# Designing a nanobody against 2-C-methyl-D-erythritol 2,4-cyclodiphosphate synthase

The target was 2-C-methyl-D-erythritol 2,4-cyclodiphosphate synthase, an enzyme of the non-mevalonate pathway to isoprenoids. The site was a surface made mostly of loops, and the binder was a 119-residue nanobody.

Target sequence: MFRVGQGYDVHQLVAGRPLILGGVLIPHDKGLLGHSDADALLHAITDALLGAAALGDIGRHFPDTAAEFKGADSRALLREAVKRVRAAGWRPVNVDSTLIAQQPKLASHIDAMRANVAADLGLELDAVNVKGKTNEKLGYLGRCEAIEAQAVCLLAPA

Starting nanobody: DVQLVESGGGLVQAGGSLRLSCAASGFTISDYAMYWGRQAPGKGREWVSGISARSGTTYYADSVKGRFTISRDNAKNTLYLQMNNLKPEDTALYYCARPLDDPDLLAYWGQGTQVTVSS

Computed backbone of the complex, before any changes:
Amino acid sequence: MFRVGQGYDVHQLVAGRPLILGGVLIPHDKGLLGHSDADALLHAITDALLGAAALGDIGRHFPDTAAEFKGADSRALLREAVKRVRAAGWRPVNVDSTLIAQQPKLASHIDAMRANVAADLGLELDAVNVKGKTNEKLGYLGRCEAIEAQAVCLLAPA
Amino acid sequence: DVQLVESGGGLVQAGGSLRLSCAASGFTISDYAMYWGRQAPGKGREWVSGISARSGTTYYADSVKGRFTISRDNAKNTLYLQMNNLKPEDTALYYCARPLDDPDLLAYWGQGTQVTVSS
Repeated sequence: MFRVGQGYDVHQLVAGRPLILGGVLIPHDKGLLGHSDADALLHAITDALLGAAALGDIGRHFPDTAAEFKGADSRALLREAVKRVRAAGWRPVNVDSTLIAQQPKLASHIDAMRANVAADLGLELDAVNVKGKTNEKLGYLGRCEAIEAQAVCLLAPA
Repeated sequence: DVQLVESGGGLVQAGGSLRLSCAASGFTISDYAMYWGRQAPGKGREWVSGISARSGTTYYADSVKGRFTISRDNAKNTLYLQMNNLKPEDTALYYCARPLDDPDLLAYWGQGTQVTVSS
């Protein structure tokens, strides 16, 4: 029996912030708004894993006020989510994802993102996919006001 | 009250070094992501370096990678930026920040400390 989960996240692009996606720091003059690394891709993947296990969402599990996860980076949160999914009797099988960013170009960073996600989930590289897209210059994504991430994952019984 | 007070700036010759300090009060510095930014005259804010909470994963802008090192001393509740091999383009007002999820405030930050690098 397999379980499917879906995740979504969006963060505003602002000056004076680092741009971190999939655990990779990307050169750019703007970064994502948040109280930590604001990694939209890892948040979407975390959300997908929790959703597939019917454990709720990232905000339920990792509120900013929780002492043990206060200020933890998004890779640490992802690894903790995997632990909770496994404790519930599930294991990750694969992840497919999409990053929507008009700028900067993401192609040269994709393989590093895949490597980080694969390591955190305990998967081989060929079970992790990350697709970069623009929004065709349409809307707030096309105006470089934000970056969006979507993720889908499959779980199997542990 | 959250306060951040930067120090250690000054005038330095190209190739020289400075260490900036950011004393934090009103919160425990290790509980939050922290970063250094800078603003040169007539330019926008530029993110320079960051350190994550807990594990202390460090990040650097390409323009400073290999030359600058961010660190913190939890016992002193202080963030540091060691700046080596300084260049004239590093001239800026340097500030530390605790980022917020608030598009208007963006962060708690201090008044900054001036770094001027002469040729």

Each mutant's effect was inferred from computed structures, and nothing was measured. Residues are numbered sequentially along each chain, without an antibody numbering scheme.

In the starting model, the nanobody's CDR3 lay against target V14, R17 and the L33–H35 stretch, while parts of CDR1 and CDR2 met the target's E68–G71 loop. Framework residue W47 covered target G16, R17, P18 and L25. Each mutant was made from and compared with the baseline, meaning the best design so far. All mutations were in the binder.

## CDR3 and the neighboring loops

The first mutant, Y35H with D101N, was predicted to be harmful. In CDR1, Y35 had rested on target R17 and hydrogen-bonded to both that residue and the G16 backbone, while D101 in CDR3 lay against target G34. The shorter histidine may have been unable to span the same distance, but the mutant could not be placed reliably on the target, so its contacts were unknown.

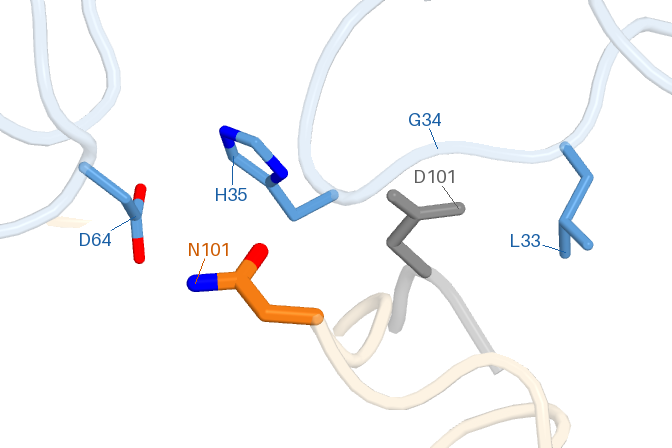
D101N is overlaid on the baseline pose near target L33, G34, H35 and D64, with the old side chain gray, the new one orange and target residues blue. These views use one predicted model apiece and draw its polar contacts as dashes; the text follows the consensus of the predictions, so the two can differ.

Combining P99T, D101S and L106I in CDR3 was also predicted to be harmful. The original residues had touched target H35, G34 and V14, respectively, and the backbone of L106 had hydrogen-bonded to target R17. Replacing proline may have loosened the loop, although no trustworthy complex emerged to show this.

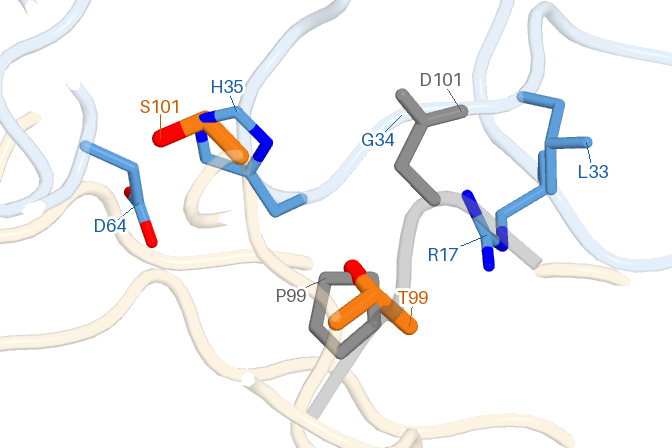
D101S and P99T are superimposed on the baseline pose beside target R17, L33, G34, H35 and D64.

Y35D, R54L and L100F, one mutation in each CDR, were together predicted to be harmful. The baseline had hydrogen bonds from Y35 to target G16 and R17, from R54 to the backbone of target E68, and from the L100 backbone to target R17. Aspartate could in principle pair with that arginine, but it lacks tyrosine's reach and ring. The mutant's position on the target was uncertain.

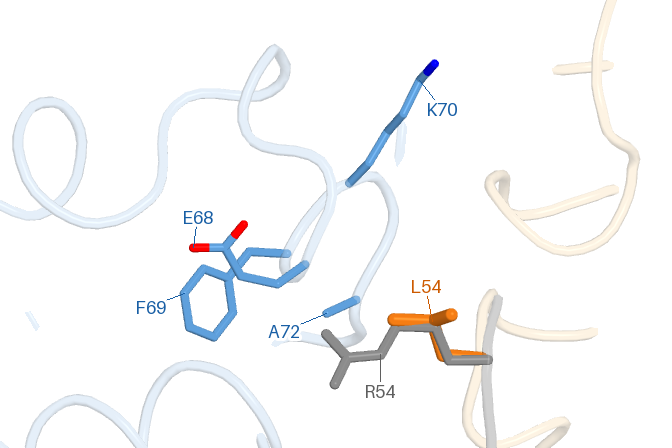
R54L is shown with target E68, F69, K70 and A72.

The CDR3 pair L100Q and D101V was predicted to do harm. L100 had bonded to target R17 through its backbone, which glutamine could also supply, and D101 had sat against target G34. With no dependable model of the new interface, the contacts did not explain the loss.

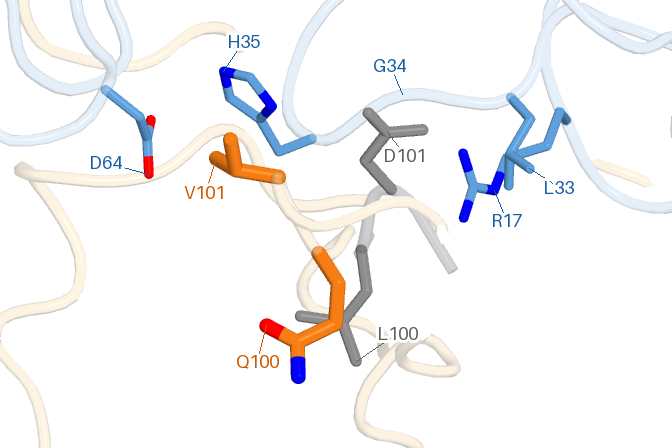
L100Q and D101V are laid over the baseline pose near target R17, L33, G34, H35 and D64.

A mutant carrying Y32W in CDR1 and P99S in CDR3 was predicted to be harmful. Y32 had leaned on target K70 and hydrogen-bonded to it, and P99 had met target H35. Tryptophan lacks the hydroxyl of tyrosine, and serine is more flexible than proline. Either difference might explain why no convincing bound arrangement was found.

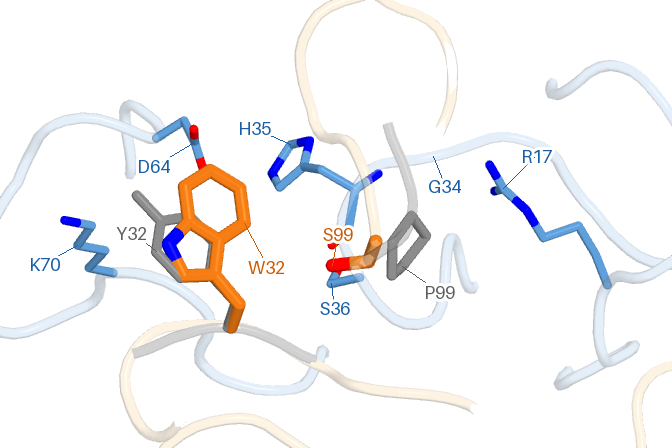
P99S and Y32W appear on the baseline pose among target R17, H35, S36, D64 and K70.

For Y59N in CDR2 with D102P in CDR3, the predicted effect was again harmful. Y59 had covered target I20, whereas D102 only grazed target L33. A small polar asparagine is a poor partner for isoleucine, and proline could have bent CDR3, but the mutant's placement was too doubtful to confirm either idea.

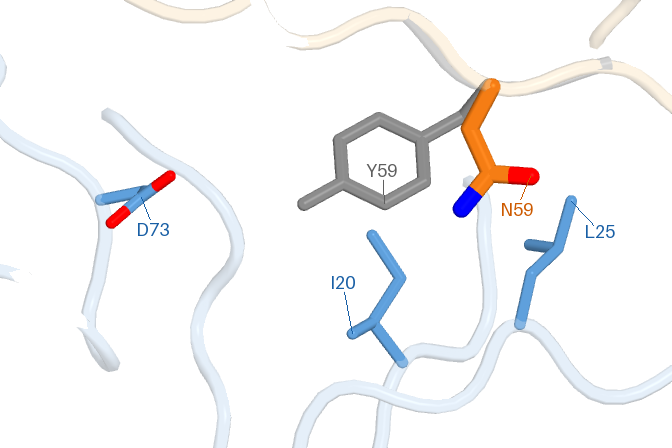
Y59N is overlaid on the baseline pose next to target I20, L25 and D73.

S52E in CDR2, together with P99T and A107W in CDR3, was predicted to be harmful. S52 and A107 had made only glancing contact with target D73 and R17, respectively, while P99 lay on target H35. Glutamate may have brought a negative charge too near D73, though the complex was not modelled with confidence.

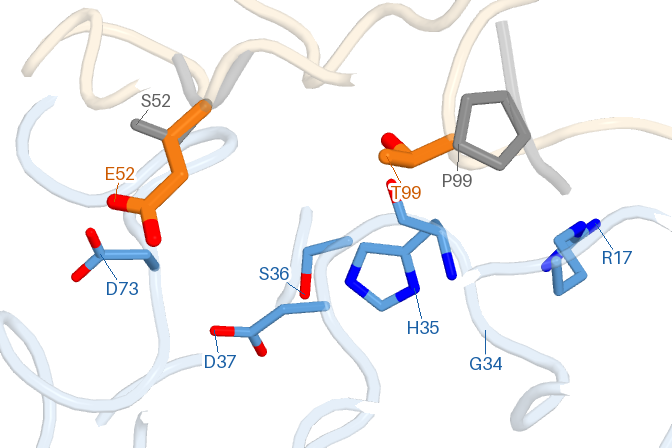
P99T and S52E are set on the baseline pose with target R17, H35, S36, D37 and D73.

Two hydrophobic replacements in CDR3, P99I and L106V, were predicted to be harmful as a pair. P99 had contacted target H35, and L106 had touched target V14 while its backbone bonded to R17. Both new side chains branch close to the backbone and may have altered the loop's shape, but their contacts could not be assigned reliably. The starting design was still the baseline.

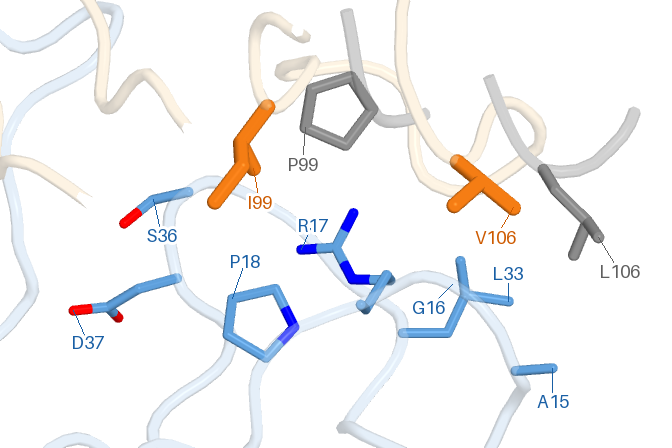
P99I and L106V are drawn with target A15–P18, L33, S36 and D37.

## CDR2 and the target's E68–D73 loop

The adjacent CDR2 mutations A53G and R54Y were predicted to be helpful, and both entered the baseline. A53 had simply rested on target G71, whereas G53 formed a backbone-to-backbone hydrogen bond with it. Position 54 exchanged its bond to the target E68 backbone for packing against F69, A72 and the helix residue A76.

Nearby, binder S52 settled against target D73, and S55 and T57 hydrogen-bonded to it. Glycine's flexibility may have let the loop sit closer and offer these hydroxyl groups to the aspartate, although neither mutation was tried alone.

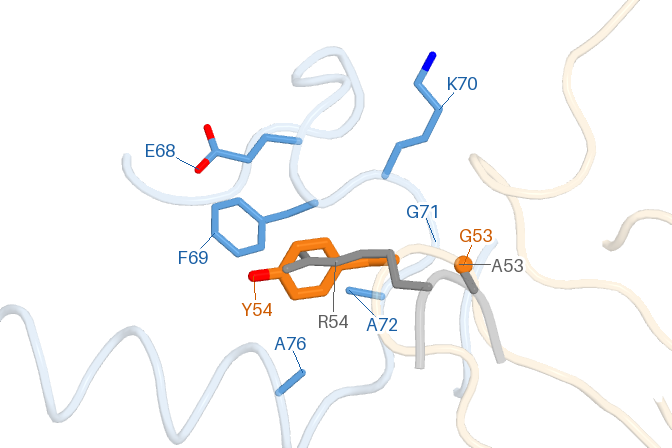
R54Y and A53G are shown beside target E68–A72 and A76.

## CDR1 and CDR3 around target R17 and D37

A33M in CDR1 with P99L in CDR3 was predicted to be very helpful, and this mutant became the baseline. A33 had scarcely reached target H35, S36 and G71, but the longer methionine lay against S36, D37 and D73. P99, by then only brushing the target, gave way to a leucine that contacted target R17 and P18. The larger side chains plausibly filled spare room, though their separate shares were unresolved.

Elsewhere, binder D31 took over target K70 from Y32 and formed a salt bridge with it, and Y35 gained contact with target I20. Binder D101 also no longer sat near the like-charged target D64.

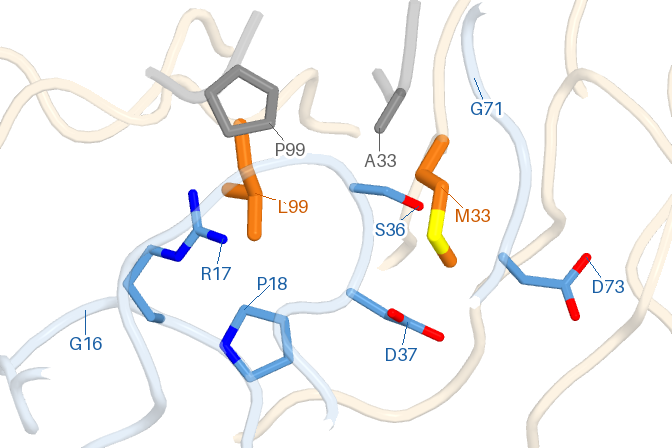
A33M and P99L appear among target R17, P18, S36, D37, G71 and D73.

The CDR3 triple L100T, L105R and L106P was predicted to be helpful, and all three were carried forward. T100 kept the backbone hydrogen bond to target R17, and position 105 had no consistent target contact before or after. The visible difference was at 106, where leucine had come to skim target V14–R17 and proline packed against V14 and R17. Its compact ring may have fitted better or steadied the loop.

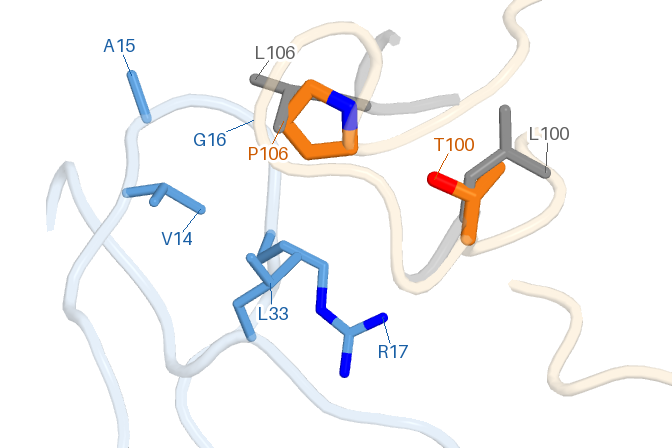
L106P and L100T are shown with target V14–R17 and L33.

## Side chains along CDR2 and CDR3

Y54E with Y59F in CDR2 was predicted to be harmless but brought no clear gain, so the baseline was kept. Y54 had contacted target E68, F69, A72 and A76 and made a backbone bond to G71, whereas glutamate made no lasting contact. F59 stayed against target I20, G23 and D73 but lost the L25 contact and the hydrogen bond to D37. The contacts did not explain why so much could be given up, and the result suggested that neither tyrosine was essential.

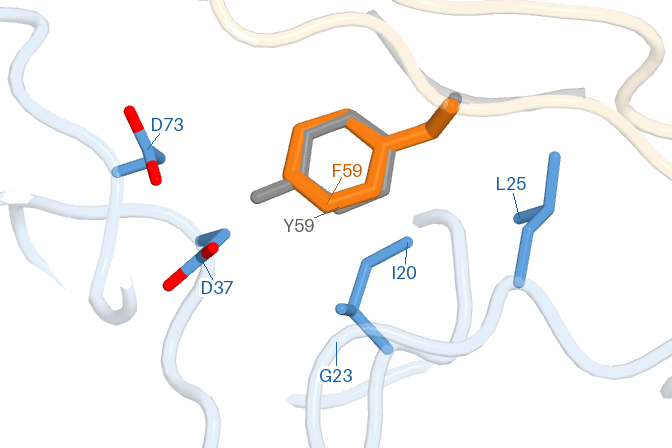
Y59F is drawn with target I20, G23, L25, D37 and D73.

Pairing S55P in CDR2 with L99K in CDR3 was predicted to be harmful. Proline touched target A76 but gave up serine's hydrogen bond to D73. Its neighbor Y54 gained a backbone bond to target D73 while leaving E68, F69 and A76. K99 lost leucine's contact with target P18, reached H35 and S36, and bonded to the G34 and H35 backbones. It also put a positive charge beside target R17, and that repulsion or the lost serine bond may have outweighed the new contacts.

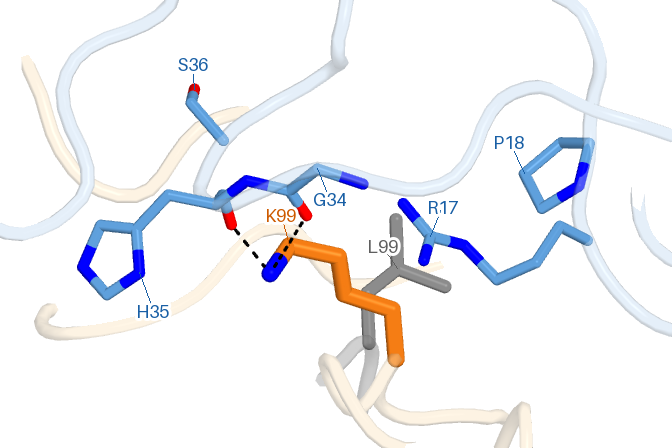
L99K is shown among target R17, P18, G34, H35 and S36.

P103F and P106F in CDR3 were jointly predicted to be very harmful. P103 had sat on target L33, and P106 on target V14 and R17. No credible complex was obtained with the phenylalanines, perhaps because they were too bulky or because the loop depended on proline for its shape.

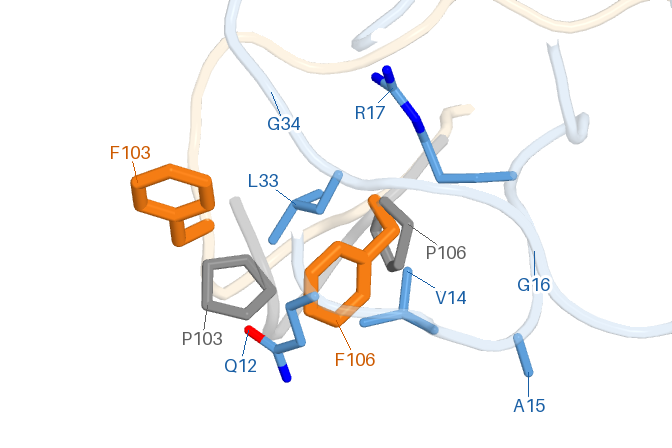
P106F and P103F are superimposed on the baseline pose near target Q12, V14, R17, L33 and G34.

L99P and T100L, which restored two starting CDR3 residues, were predicted to be harmless, and the baseline stayed unchanged. P99 contacted target R17 and P18 as leucine had, L100 kept the backbone bond to R17, and binder P106 added contact with target G16. This hinted that the earlier gains owed more to A33M and to the changes at 105 and 106 than to L99 or T100.

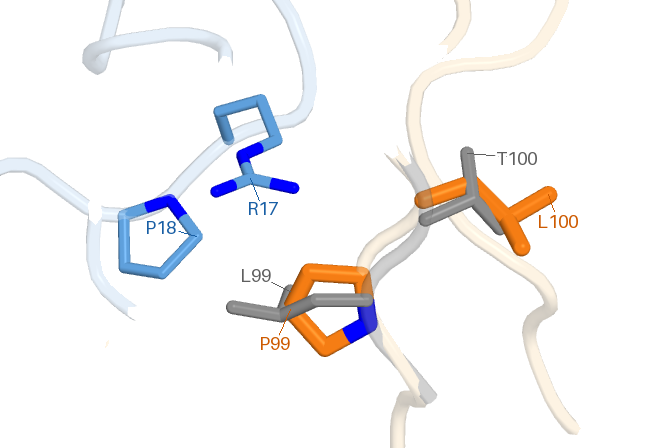
L99P and T100L appear beside target R17 and P18.

S55H in CDR2 with L99Y in CDR3 was predicted to be harmful. Histidine, like proline before it, touched target A76 and lost the hydrogen bond to D73. Tyrosine stayed on target R17 but left P18 for H35 and S36, bonding to the S36 backbone. Both mutants that changed 55 and 99 together thus lost the same D73 and P18 contacts, a plausible shared cause that would not require charge repulsion.

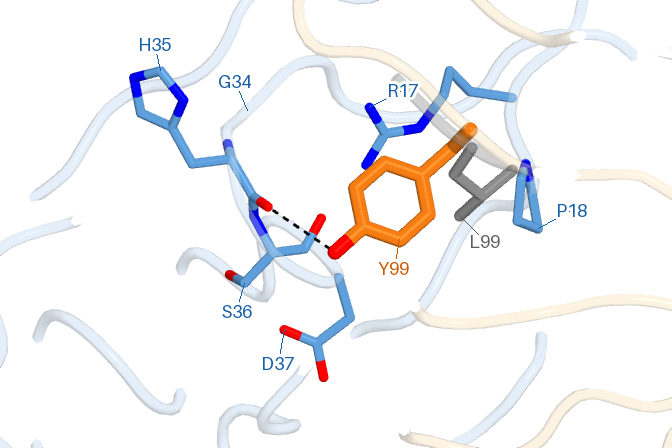
L99Y is drawn with target R17, P18 and G34–D37.

## The whole interface

The best design carried A33M, A53G, R54Y, P99L, L100T, L105R and L106P. It was predicted to be far better than the starting nanobody, and its interface was modelled with confidence.

Final nanobody: DVQLVESGGGLVQAGGSLRLSCAASGFTISDYMMYWGRQAPGKGREWVSGISGYSGTTYYADSVKGRFTISRDNAKNTLYLQMNNLKPEDTALYYCARLTDDPDRPAYWGQGTQVTVSS

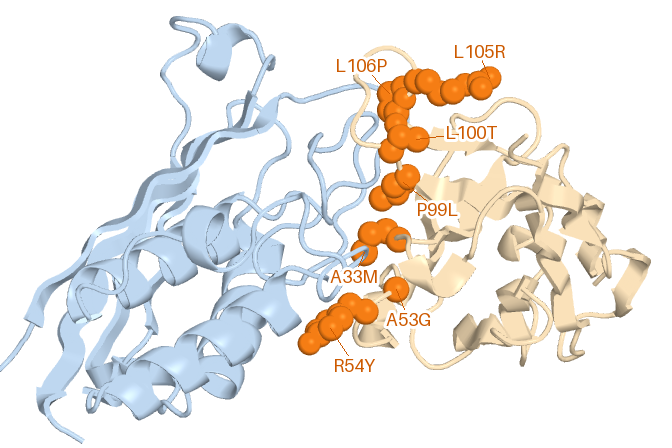
The final complex is shown with the target pale blue, the binder pale orange and the side chains that differ from the start as orange spheres.

The predictions favored a CDR2 that met target G71 backbone to backbone, with glycine at 53, and surrounded target D73 with small hydroxyl side chains at 52, 55 and 57. In CDR1, the favored design had a long, flexible methionine at 33 against target D37 and D73, and D31 against target K70. Aromatic residues at binder positions 35, 47 and 59 covered the target patch around P18 and I20. In CDR3, leucine or proline suited position 99, the backbone at 100 held target R17, and prolines at 103 and 106 rested on target L33 and V14.

There was room for tyrosine or glutamate at 54, tyrosine or phenylalanine at 59, and leucine or threonine at 100. The predictions disfavored replacing S55, putting lysine or tyrosine at 99, and exchanging the prolines at 103 and 106 for bulky aromatics. In the starting design, they also went against smaller polar residues at 35 or 59 and against replacing D101, which hydrogen-bonded to target H35 in the final model. Every mutant combined mutations, so these preferences for individual positions remained inferences.